# Antibody Fv design review: the ribosomal processing protease Prp

The binder covers a continuous surface on Prp, the ribosomal processing cysteine protease of Bacillota: the end of a helix, a threonine-rich loop, the strand that follows, and a neighboring charged loop. Every structure and binding outcome here is computed by a model rather than measured.

Target sequence: MIKATIYHNSRKQLCGYCISGHAGFAQKGEDIVCAAVSILAINTVNAIEQLTTTHFHCNANEQKGGYLKIILSDAEKGINHDTELLLKAMVMGLEDLSKEYKKYIRLNYEEV

Starting Fv: VH: QVQLLESGAELARPGASVKLSCKASGYTFKYYRMQWVRQRPGQGLEWIGAIFPKNGNARYSQKFKGKATLTADTSSSTASMQLSSLASEDSAVYYCARLENRDDYWGQGTSVTVSS VL: DIQMTQSPSSLSASLGGKVTITCKANQDIDDNLAWYQHKPGKGPRLLIYYADDLKSGISSRFSGSGSGRDYSFSISNLEPEDAATYYCLQDYNWPLTFGGGTKLEIK

Computed backbone of the complex, before any changes:
Amino acid sequence: MIKATIYHNSRKQLCGYCISGHAGFAQKGEDIVCAAVSILAINTVNAIEQLTTTHFHCNANEQKGGYLKIILSDAEKGINHDTELLLKAMVMGLEDLSKEYKKYIRLNYEEV
Amino acid sequence: QVQLLESGAELARPGASVKLSCKASGYTFKYYRMQWVRQRPGQGLEWIGAIFPKNGNARYSQKFKGKATLTADTSSSTASMQLSSLASEDSAVYYCARLENRDDYWGQGTSVTVSS
Amino acid sequence: DIQMTQSPSSLSASLGGKVTITCKANQDIDDNLAWYQHKPGKGPRLLIYYADDLKSGISSRFSGSGSGRDYSFSISNLEPEDAATYYCLQDYNWPLTFGGGTKLEIK
């Protein structure tokens, strides 16, 4: 089971995410979902880093089935428009995966 | 105790290249951008570029494209800047820096002198 | 690229006085502006971030204000150690850009 948590601030702006279980042992069908979630999450952090000046904290661990957590710095000051758009694009992909592959991915939202 | 330790002063001839290094400690090097800034004698601060060590992506001020090349070695926690085709106007003090919104960390500066 | 026009380029002021320095961007930078102090032989030092937030440990004699394209930085109750060059830096878009600097002399 891949676990995806989407973070938002008190103004309902997206401000980070945490993905786990995306690099574990995948069986038939599950390996496709792991690959899809991994590229969505990794591409999103790379795009925020390269295309925006937004600062963030990144924690990643390839052990224990994979772990990636991204939190935008100073999210209470507001979220850069382009950065929030990149996060929304990732969430759109994750929501589609969670609808199609309900057994393999759980998506939830948390306020930070 | 974030520390950025830059390499020693460089004396170079026109047309040569030099490679400056910046060794980081006290934080997880690969997850934070490293920036480079210079000051020519009697001039203001100039932003050169930044690199994200995790993926090696760099971006540059237009003035320094083709002049500066940024690299990072995550195994040694060292960021490097190569300056090519040196000219007298490249004589300056060069800083590496980790610039966050509310915090800043700077190297001690590396003097580069280009003389014939 | 975002251009930062900083003025004045130099000024002199008396101990205990107050000075104000300005930076103007050629586009809206949404308060993504920092103010740095730079003394010869030392690295630069952050004083103000997000246009008006004082960095932890920095004297409240330093202050920032402004929005949009127009930003100001002030030092009150000038002390001898305030003699330095001051720079604004925008962190809104790549490439990052400094203002031209203001050299402050204390007389």

Numbering runs sequentially along each chain, without an antibody numbering scheme. At the start, heavy-chain CDR-H1 lies against target H57 and C58, while heavy-chain R33 and R59 pair with E49 on the helix. CDR-H3 and CDR-L2 meet the charged loop at D74, E76 and K77, and CDR-L3 meets T52, T53 and H55. Each variant is built on and compared with the template, the best design so far.

## CDR-H3 and the target strand

Heavy-chain R102->P is worth a look, because it is predicted to improve binding. This CDR-H3 arginine forms salt bridges with target D74 and E76, whereas proline only grazes H57. Heavy-chain N101 also loses its hydrogen bond to D74, but heavy-chain Y31 gains contact with V45 and A60, and heavy-chain K30 pairs with E62. Proline's restricted backbone may shape the loop for a better fit along the strand. This variant becomes the template.

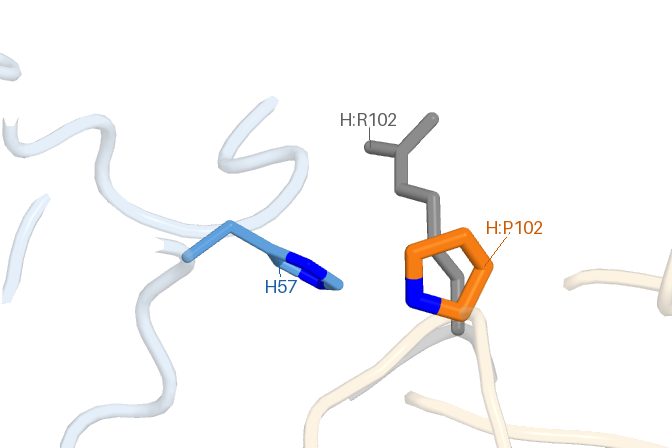
Heavy-chain R102->P near target H57, with the old binder laid onto the new pose and, as in all close-ups, the old side chain gray, the new one orange and target residues blue. Only one of the repeated predictions is pictured each time, with dashes for its possible hydrogen bonds; only those that persist from model to model count as bonds in the text.

The computed binding change for heavy-chain E100->L is a large decrease. Glutamate hydrogen-bonds to the backbone of target F56 and, through its own backbone, to H57. Leucine keeps only the contact with H55, and heavy-chain Y31 slips off V45 and L68. An exposed strand backbone offers polar groups that a hydrocarbon side chain cannot satisfy, which probably explains the cost.

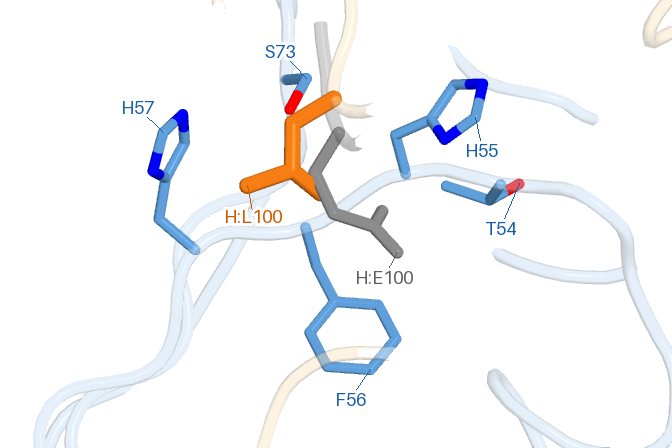
Heavy-chain E100->L beside target H55, F56 and H57.

With heavy-chain Y32->F/R59->K/E100->R/N101->I, the picture is one of much weaker predicted binding. F32 lacks tyrosine's hydrogen bond to the target C58 backbone, and K59 loses the salt bridge to E49. R100 pairs with E49 but gives up the strand hydrogen bonds, while I101 rests against H55 without asparagine's polar contacts. The new salt bridge does not appear to compensate, though no single mutation can be blamed.

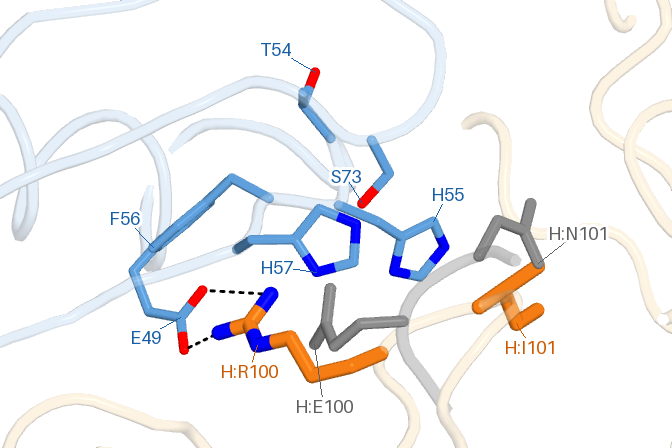
Heavy-chain E100->R/N101->I with target E49, H55, F56 and H57.

Carrying heavy-chain K54->L/E100->D/P102->R and light-chain N93->D, the binder is expected to attach far less firmly. R102 restores the salt bridges to target D74 and E76, but D100 loses the hydrogen bonds to F56 and H57, perhaps because aspartate is too short. Heavy-chain position 54 and light-chain position 93 remain marginal contacts. Again, added charge pairs accompany a looser modelled hold on the strand.

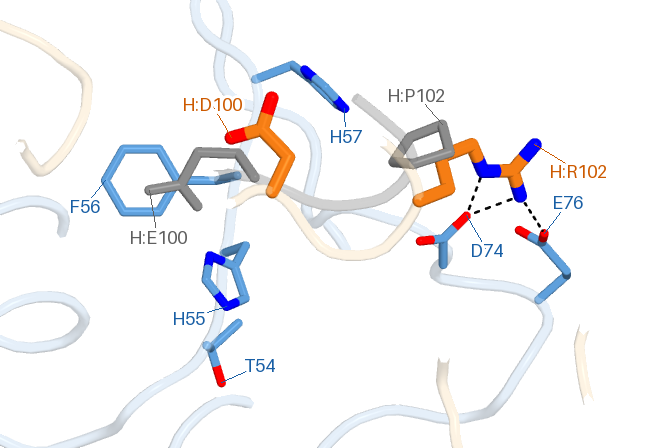
Heavy-chain E100->D/P102->R with target F56, H57, D74 and E76.

## CDR-H1 and the contacts around H55

Predicted affinity following heavy-chain Y31->H turns out much lower. Tyrosine covers a hydrophobic patch of target V45, C58, A60 and L68. The histidine variant cannot be placed reliably, so its contacts are unknown, but a smaller, more polar ring plausibly suits this patch poorly.

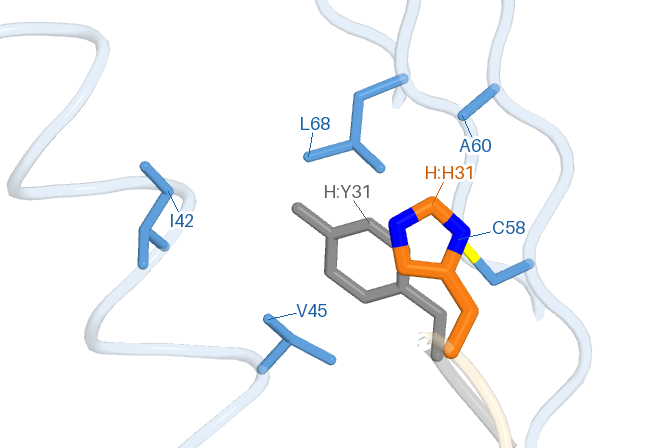
Heavy-chain Y31->H at target V45, C58, A60 and L68.

Heavy-chain R33->S/K54->E with light-chain Y50->S/N93->L deserves attention, because it sharply impairs modelled binding. No dependable pose emerges. In the template, R33 pairs with target E49 and hydrogen-bonds to the backbone of E49, T52 and T54, while Y50 leans on K77. Serine is probably too short for either role. The other two positions make little contact, but the effects cannot be separated.

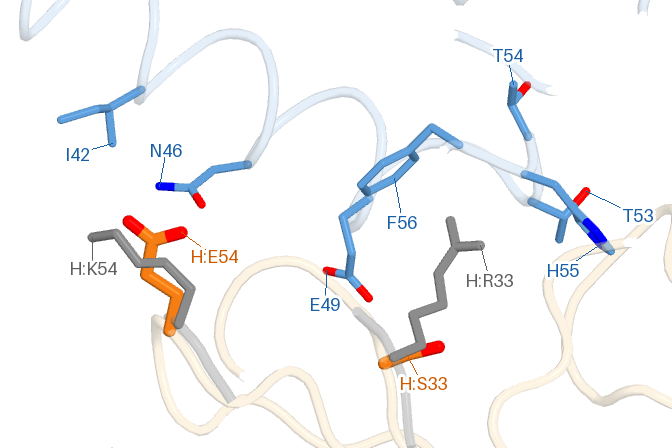
Heavy-chain R33->S/K54->E, laid onto the template's pose, near target N46, E49, T53 and T54.

For light-chain D91->K, the predicted change in binding is a steep drop. This CDR-L3 aspartate hydrogen-bonds to target H55, and its backbone bonds to T53. The variant has no trustworthy pose. Replacing a short acceptor with a long, positively charged donor likely disrupts the pairing with the histidine.

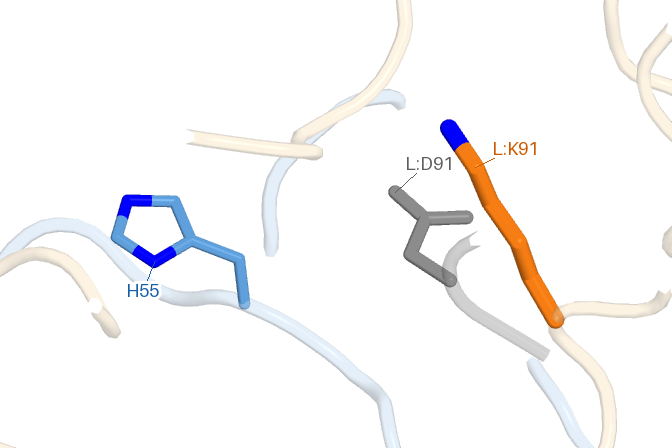
Light-chain D91->K beside target H55.

As for the heavy-chain Y32->V variant, it binds far worse in the model. Tyrosine lies against target H57 and C58 and hydrogen-bonds to the C58 backbone. The complex is too uncertain to show new contacts, but valine has neither the ring nor the hydroxyl, and presumably cannot span the gap.

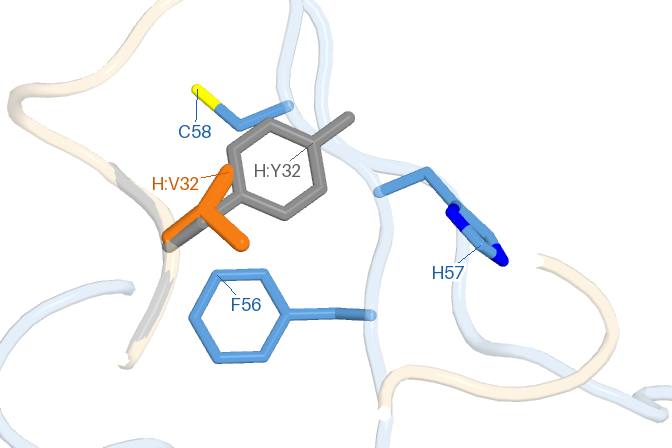
Heavy-chain Y32->V beside target F56, H57 and C58.

## The light-chain loops and the span from A60 to K77

Carrying heavy-chain N101->I and light-chain D52->S/D53->E/W94->Y, the binder is predicted to attach more firmly. I101 keeps its contact with target H55 and its backbone bonds to H55 and S73, so a polar side chain seems dispensable there. S52 gives up a salt bridge to K77. D53 sits near the like-charged target D74, whereas E53 merely brushes A75 and E76, which may ease repulsion. Y94 takes over tryptophan's contact with T53.

Elsewhere, heavy-chain L99, D103 and N55 gain hydrogen bonds to H55, H57 and E49 respectively, while heavy-chain R33 and R59 lose their salt bridges to E49. Credit belongs to the combination, which becomes the template.

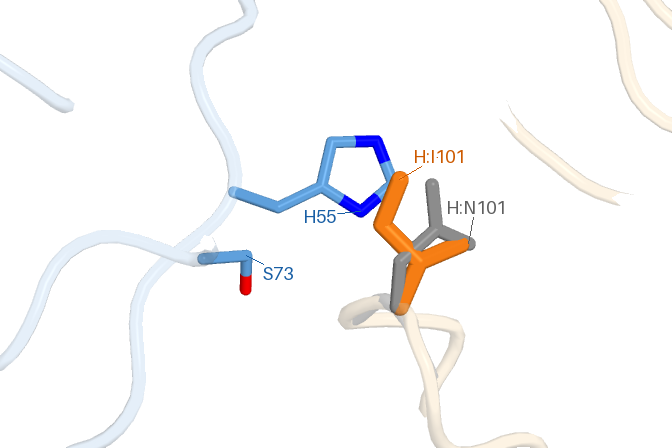
Heavy-chain N101->I with target H55 and S73.

Computed affinity after heavy-chain T28->I/Y31->N/L99->M and light-chain E53->K comes out far lower. I28 loses threonine's hydrogen bond to the target A60 backbone. N31 bonds to the C58 backbone but leaves V45, A60 and L68. M99 preserves the backbone bond to H55, and K53 adds a salt bridge to E76. Uncovering the hydrophobic patch is a likely contributor, consistent with the histidine variant.

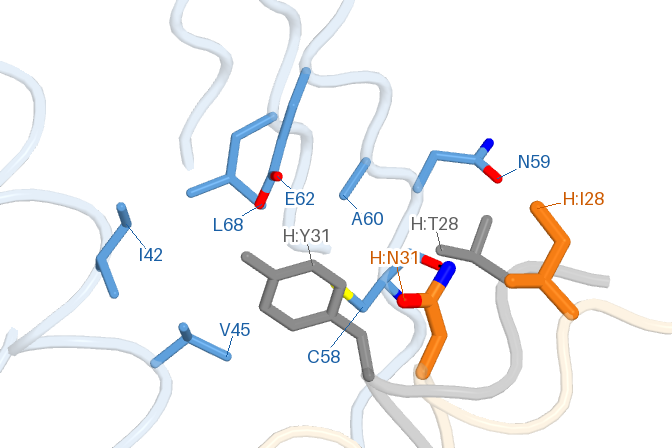
Heavy-chain Y31->N/T28->I near target V45, C58, A60 and L68.

Heavy-chain T28->V/R98->L/L99->I/E100->L merits a look, because it greatly weakens predicted binding. The model finds no convincing placement. Valine removes the hydroxyl that T28 offers the target A60 backbone, while R98 only skims H57 and L99 binds H55 through its backbone. E100->L, already costly alone on the previous template, could account for much of the loss.

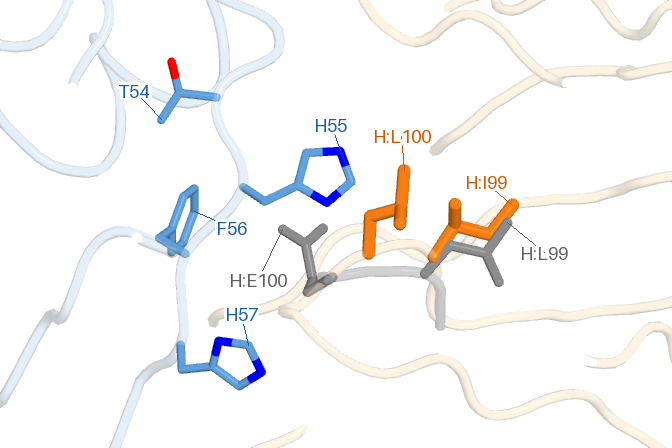
Heavy-chain E100->L/L99->I, laid onto the template's pose, beside target H55, F56 and H57.

The modelled binding change for heavy-chain T28->S/Y31->F/R59->H with light-chain D30->T is a decrease. F31 retains the hydrophobic patch and extends to target I42, and S28 keeps the hydrogen bond to A60 but not the close fit against it. H59 bonds to E49 in place of the Q50 backbone. T30 loses aspartate's salt bridge and backbone bond to K77, and heavy-chain D103 releases H57. These polar losses may matter, and phenylalanine's own effect remains unresolved.

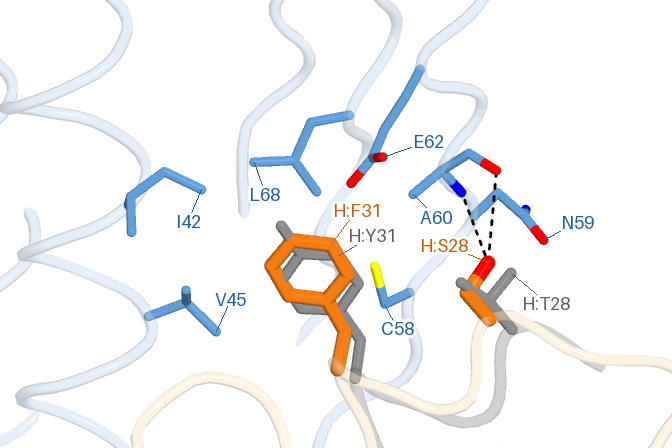
Heavy-chain Y31->F/T28->S near target I42, V45, C58, A60 and L68.

## CDR-H3 and its light-chain neighbors

Turning to heavy-chain P102->A, this variant is expected to bind much worse. Proline makes only glancing contact with target H57, so contacts alone do not explain why the pose becomes unreliable. Alanine also lacks the arginine side chain, so simply removing that side chain seems insufficient. Proline's constraint on the loop is the more plausible benefit.

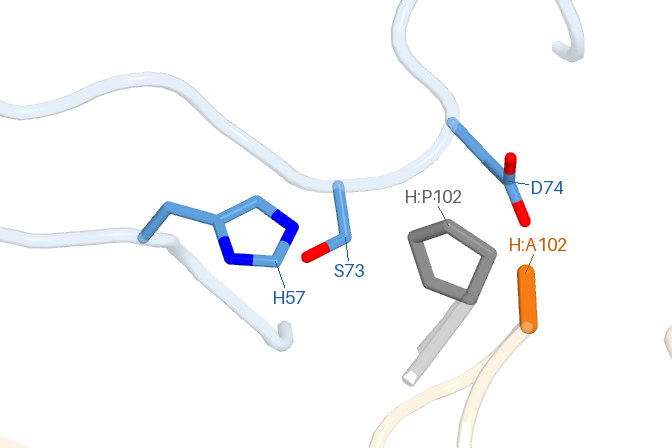
Heavy-chain P102->A near target H57, S73 and D74.

Carrying heavy-chain Y31->I/E100->W and light-chain Y50->W/D91->L, the binder attaches far less firmly in the prediction. No pose is credible. The mutations remove the ring over the target's hydrophobic patch, the carboxylates facing F56 and H55, and the tyrosine that bonds to the S73 backbone and contacts A75 and K77. Added hydrophobic bulk seems a poor substitute for these specific interactions.

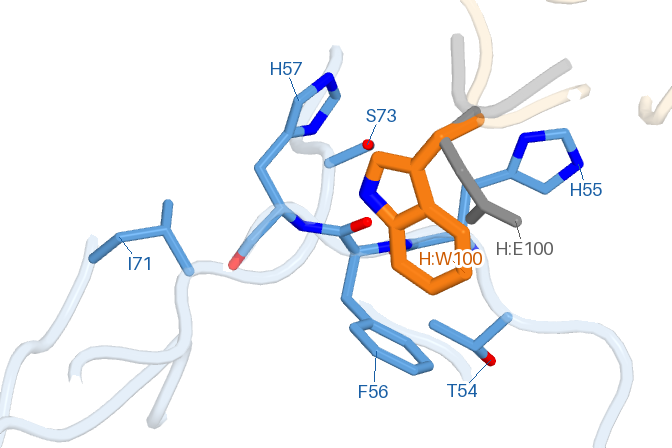
Heavy-chain E100->W, laid onto the template's pose, near target H55, F56, H57 and S73.

Predicted affinity following heavy-chain P102->R and light-chain E53->D/N93->D/Y94->W is much lower. R102 regains salt bridges to target D74 and E76, D53 pairs with K77, and W94 adds a hydrogen bond to the T52 backbone. D93 stays peripheral. Meanwhile, heavy-chain Y31 loses V45 and L68, and heavy-chain T28 no longer rests on A60. As with the earlier arginine designs, engaging the acidic loop coincides with poorer coverage of the hydrophobic patch.

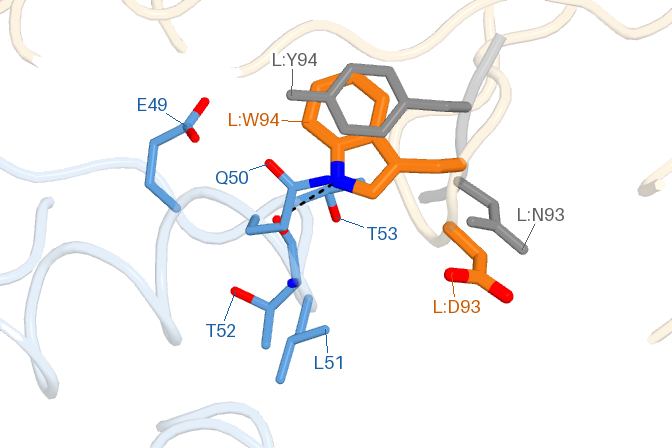
Light-chain Y94->W/N93->D near target L51, T52 and T53.

## The helix end and the adjoining strand

Heavy-chain R33->N is worth examining, because it impairs computed binding. Arginine lies along target E49 and hydrogen-bonds to the backbone of T52 and T54. With asparagine, the binder adopts a different pose, in which N33 bonds to E110 and the E111 backbone near the target's C-terminus. Arginine's reach probably helps hold the binder at the original site.

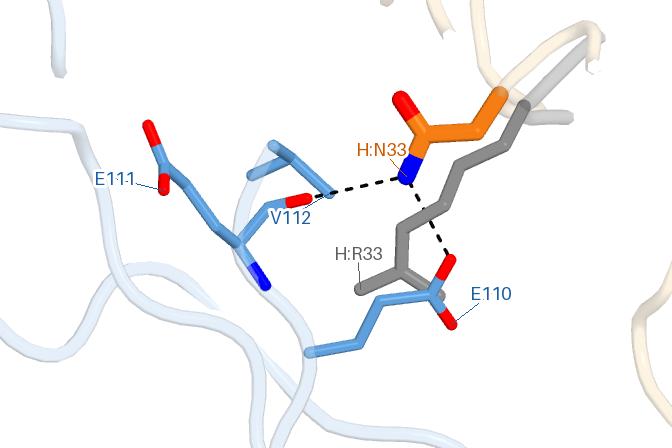
Heavy-chain R33->N, with the old binder laid onto the new pose, near target E110, E111 and V112.

For heavy-chain F52->L, the expected binding change is a large decrease. This CDR-H2 ring sits against target E49 and F56, bridging helix and strand. The leucine variant has no reliable pose, which suggests that the broad, flat ring matters beyond its hydrophobicity.

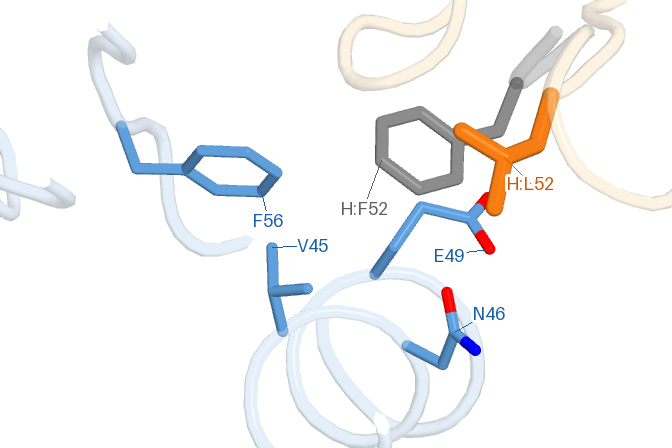
Heavy-chain F52->L, laid onto the template's pose, near target V45, N46, E49 and F56.

With heavy-chain Y32->E, the model has the variant binding far worse. Its placement is too uncertain to interpret. Glutamate can form hydrogen bonds, but it lacks the ring that covers target H57 and C58, and cannot normally donate to a backbone carbonyl. Together with the valine result, this points to a need for tyrosine's shape and perhaps its hydroxyl.

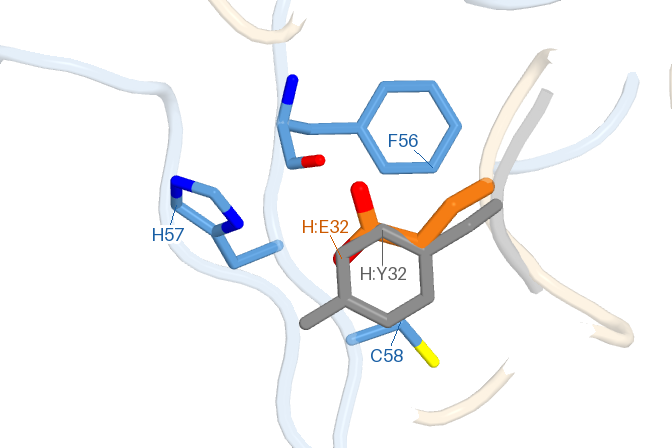
Heavy-chain Y32->E beside target F56, H57 and C58.

## What the target wants from a binder

The best design carries heavy-chain N101->I/R102->P and light-chain D52->S/D53->E/W94->Y. Its predicted binding is far better than the starting design's, although the modelled interface is only moderately confident.

Final Fv: VH: QVQLLESGAELARPGASVKLSCKASGYTFKYYRMQWVRQRPGQGLEWIGAIFPKNGNARYSQKFKGKATLTADTSSSTASMQLSSLASEDSAVYYCARLEIPDDYWGQGTSVTVSS VL: DIQMTQSPSSLSASLGGKVTITCKANQDIDDNLAWYQHKPGKGPRLLIYYASELKSGISSRFSGSGSGRDYSFSISNLEPEDAATYYCLQDYNYPLTFGGGTKLEIK

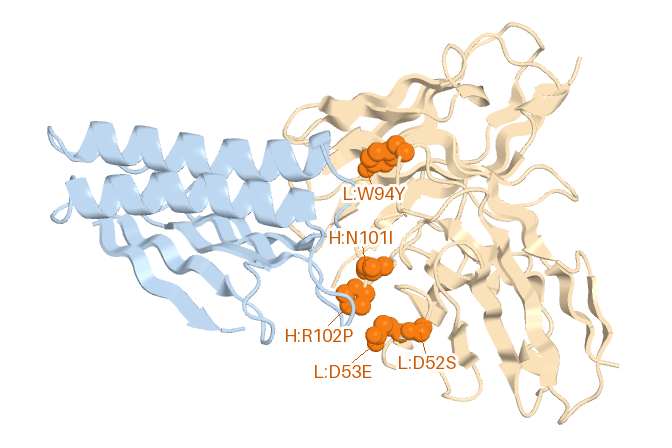
The whole final complex, with the target pale blue, the binder pale orange and side chains that differ from the start as orange spheres.

The predictions favor hydrogen bonds along target T52 to C58, flanked by aromatic contacts. On the heavy chain, they favor Y31 over V45, C58, A60 and L68, Y32 against H57 and C58, and F52 between E49 and F56. Heavy-chain R33 supplies a long donor for the T52 and T54 backbone, E100 an acceptor that reaches the F56 backbone, and P102 an apparent constraint on CDR-H3. On the light chain, the short acidic D91 suits target H55.

Support for heavy-chain T28 at A60, heavy-chain I101 at H55, and light-chain D30 and Y50 at K77 is less direct, since these positions change only in combinations.

The predictions argue against shrinking the aromatic anchors, replacing the key carboxylates with hydrophobic or basic side chains, and giving up the proline. Salt bridges to target D74 and E76 appear a poor trade when they come at the expense of the strand and the hydrophobic patch.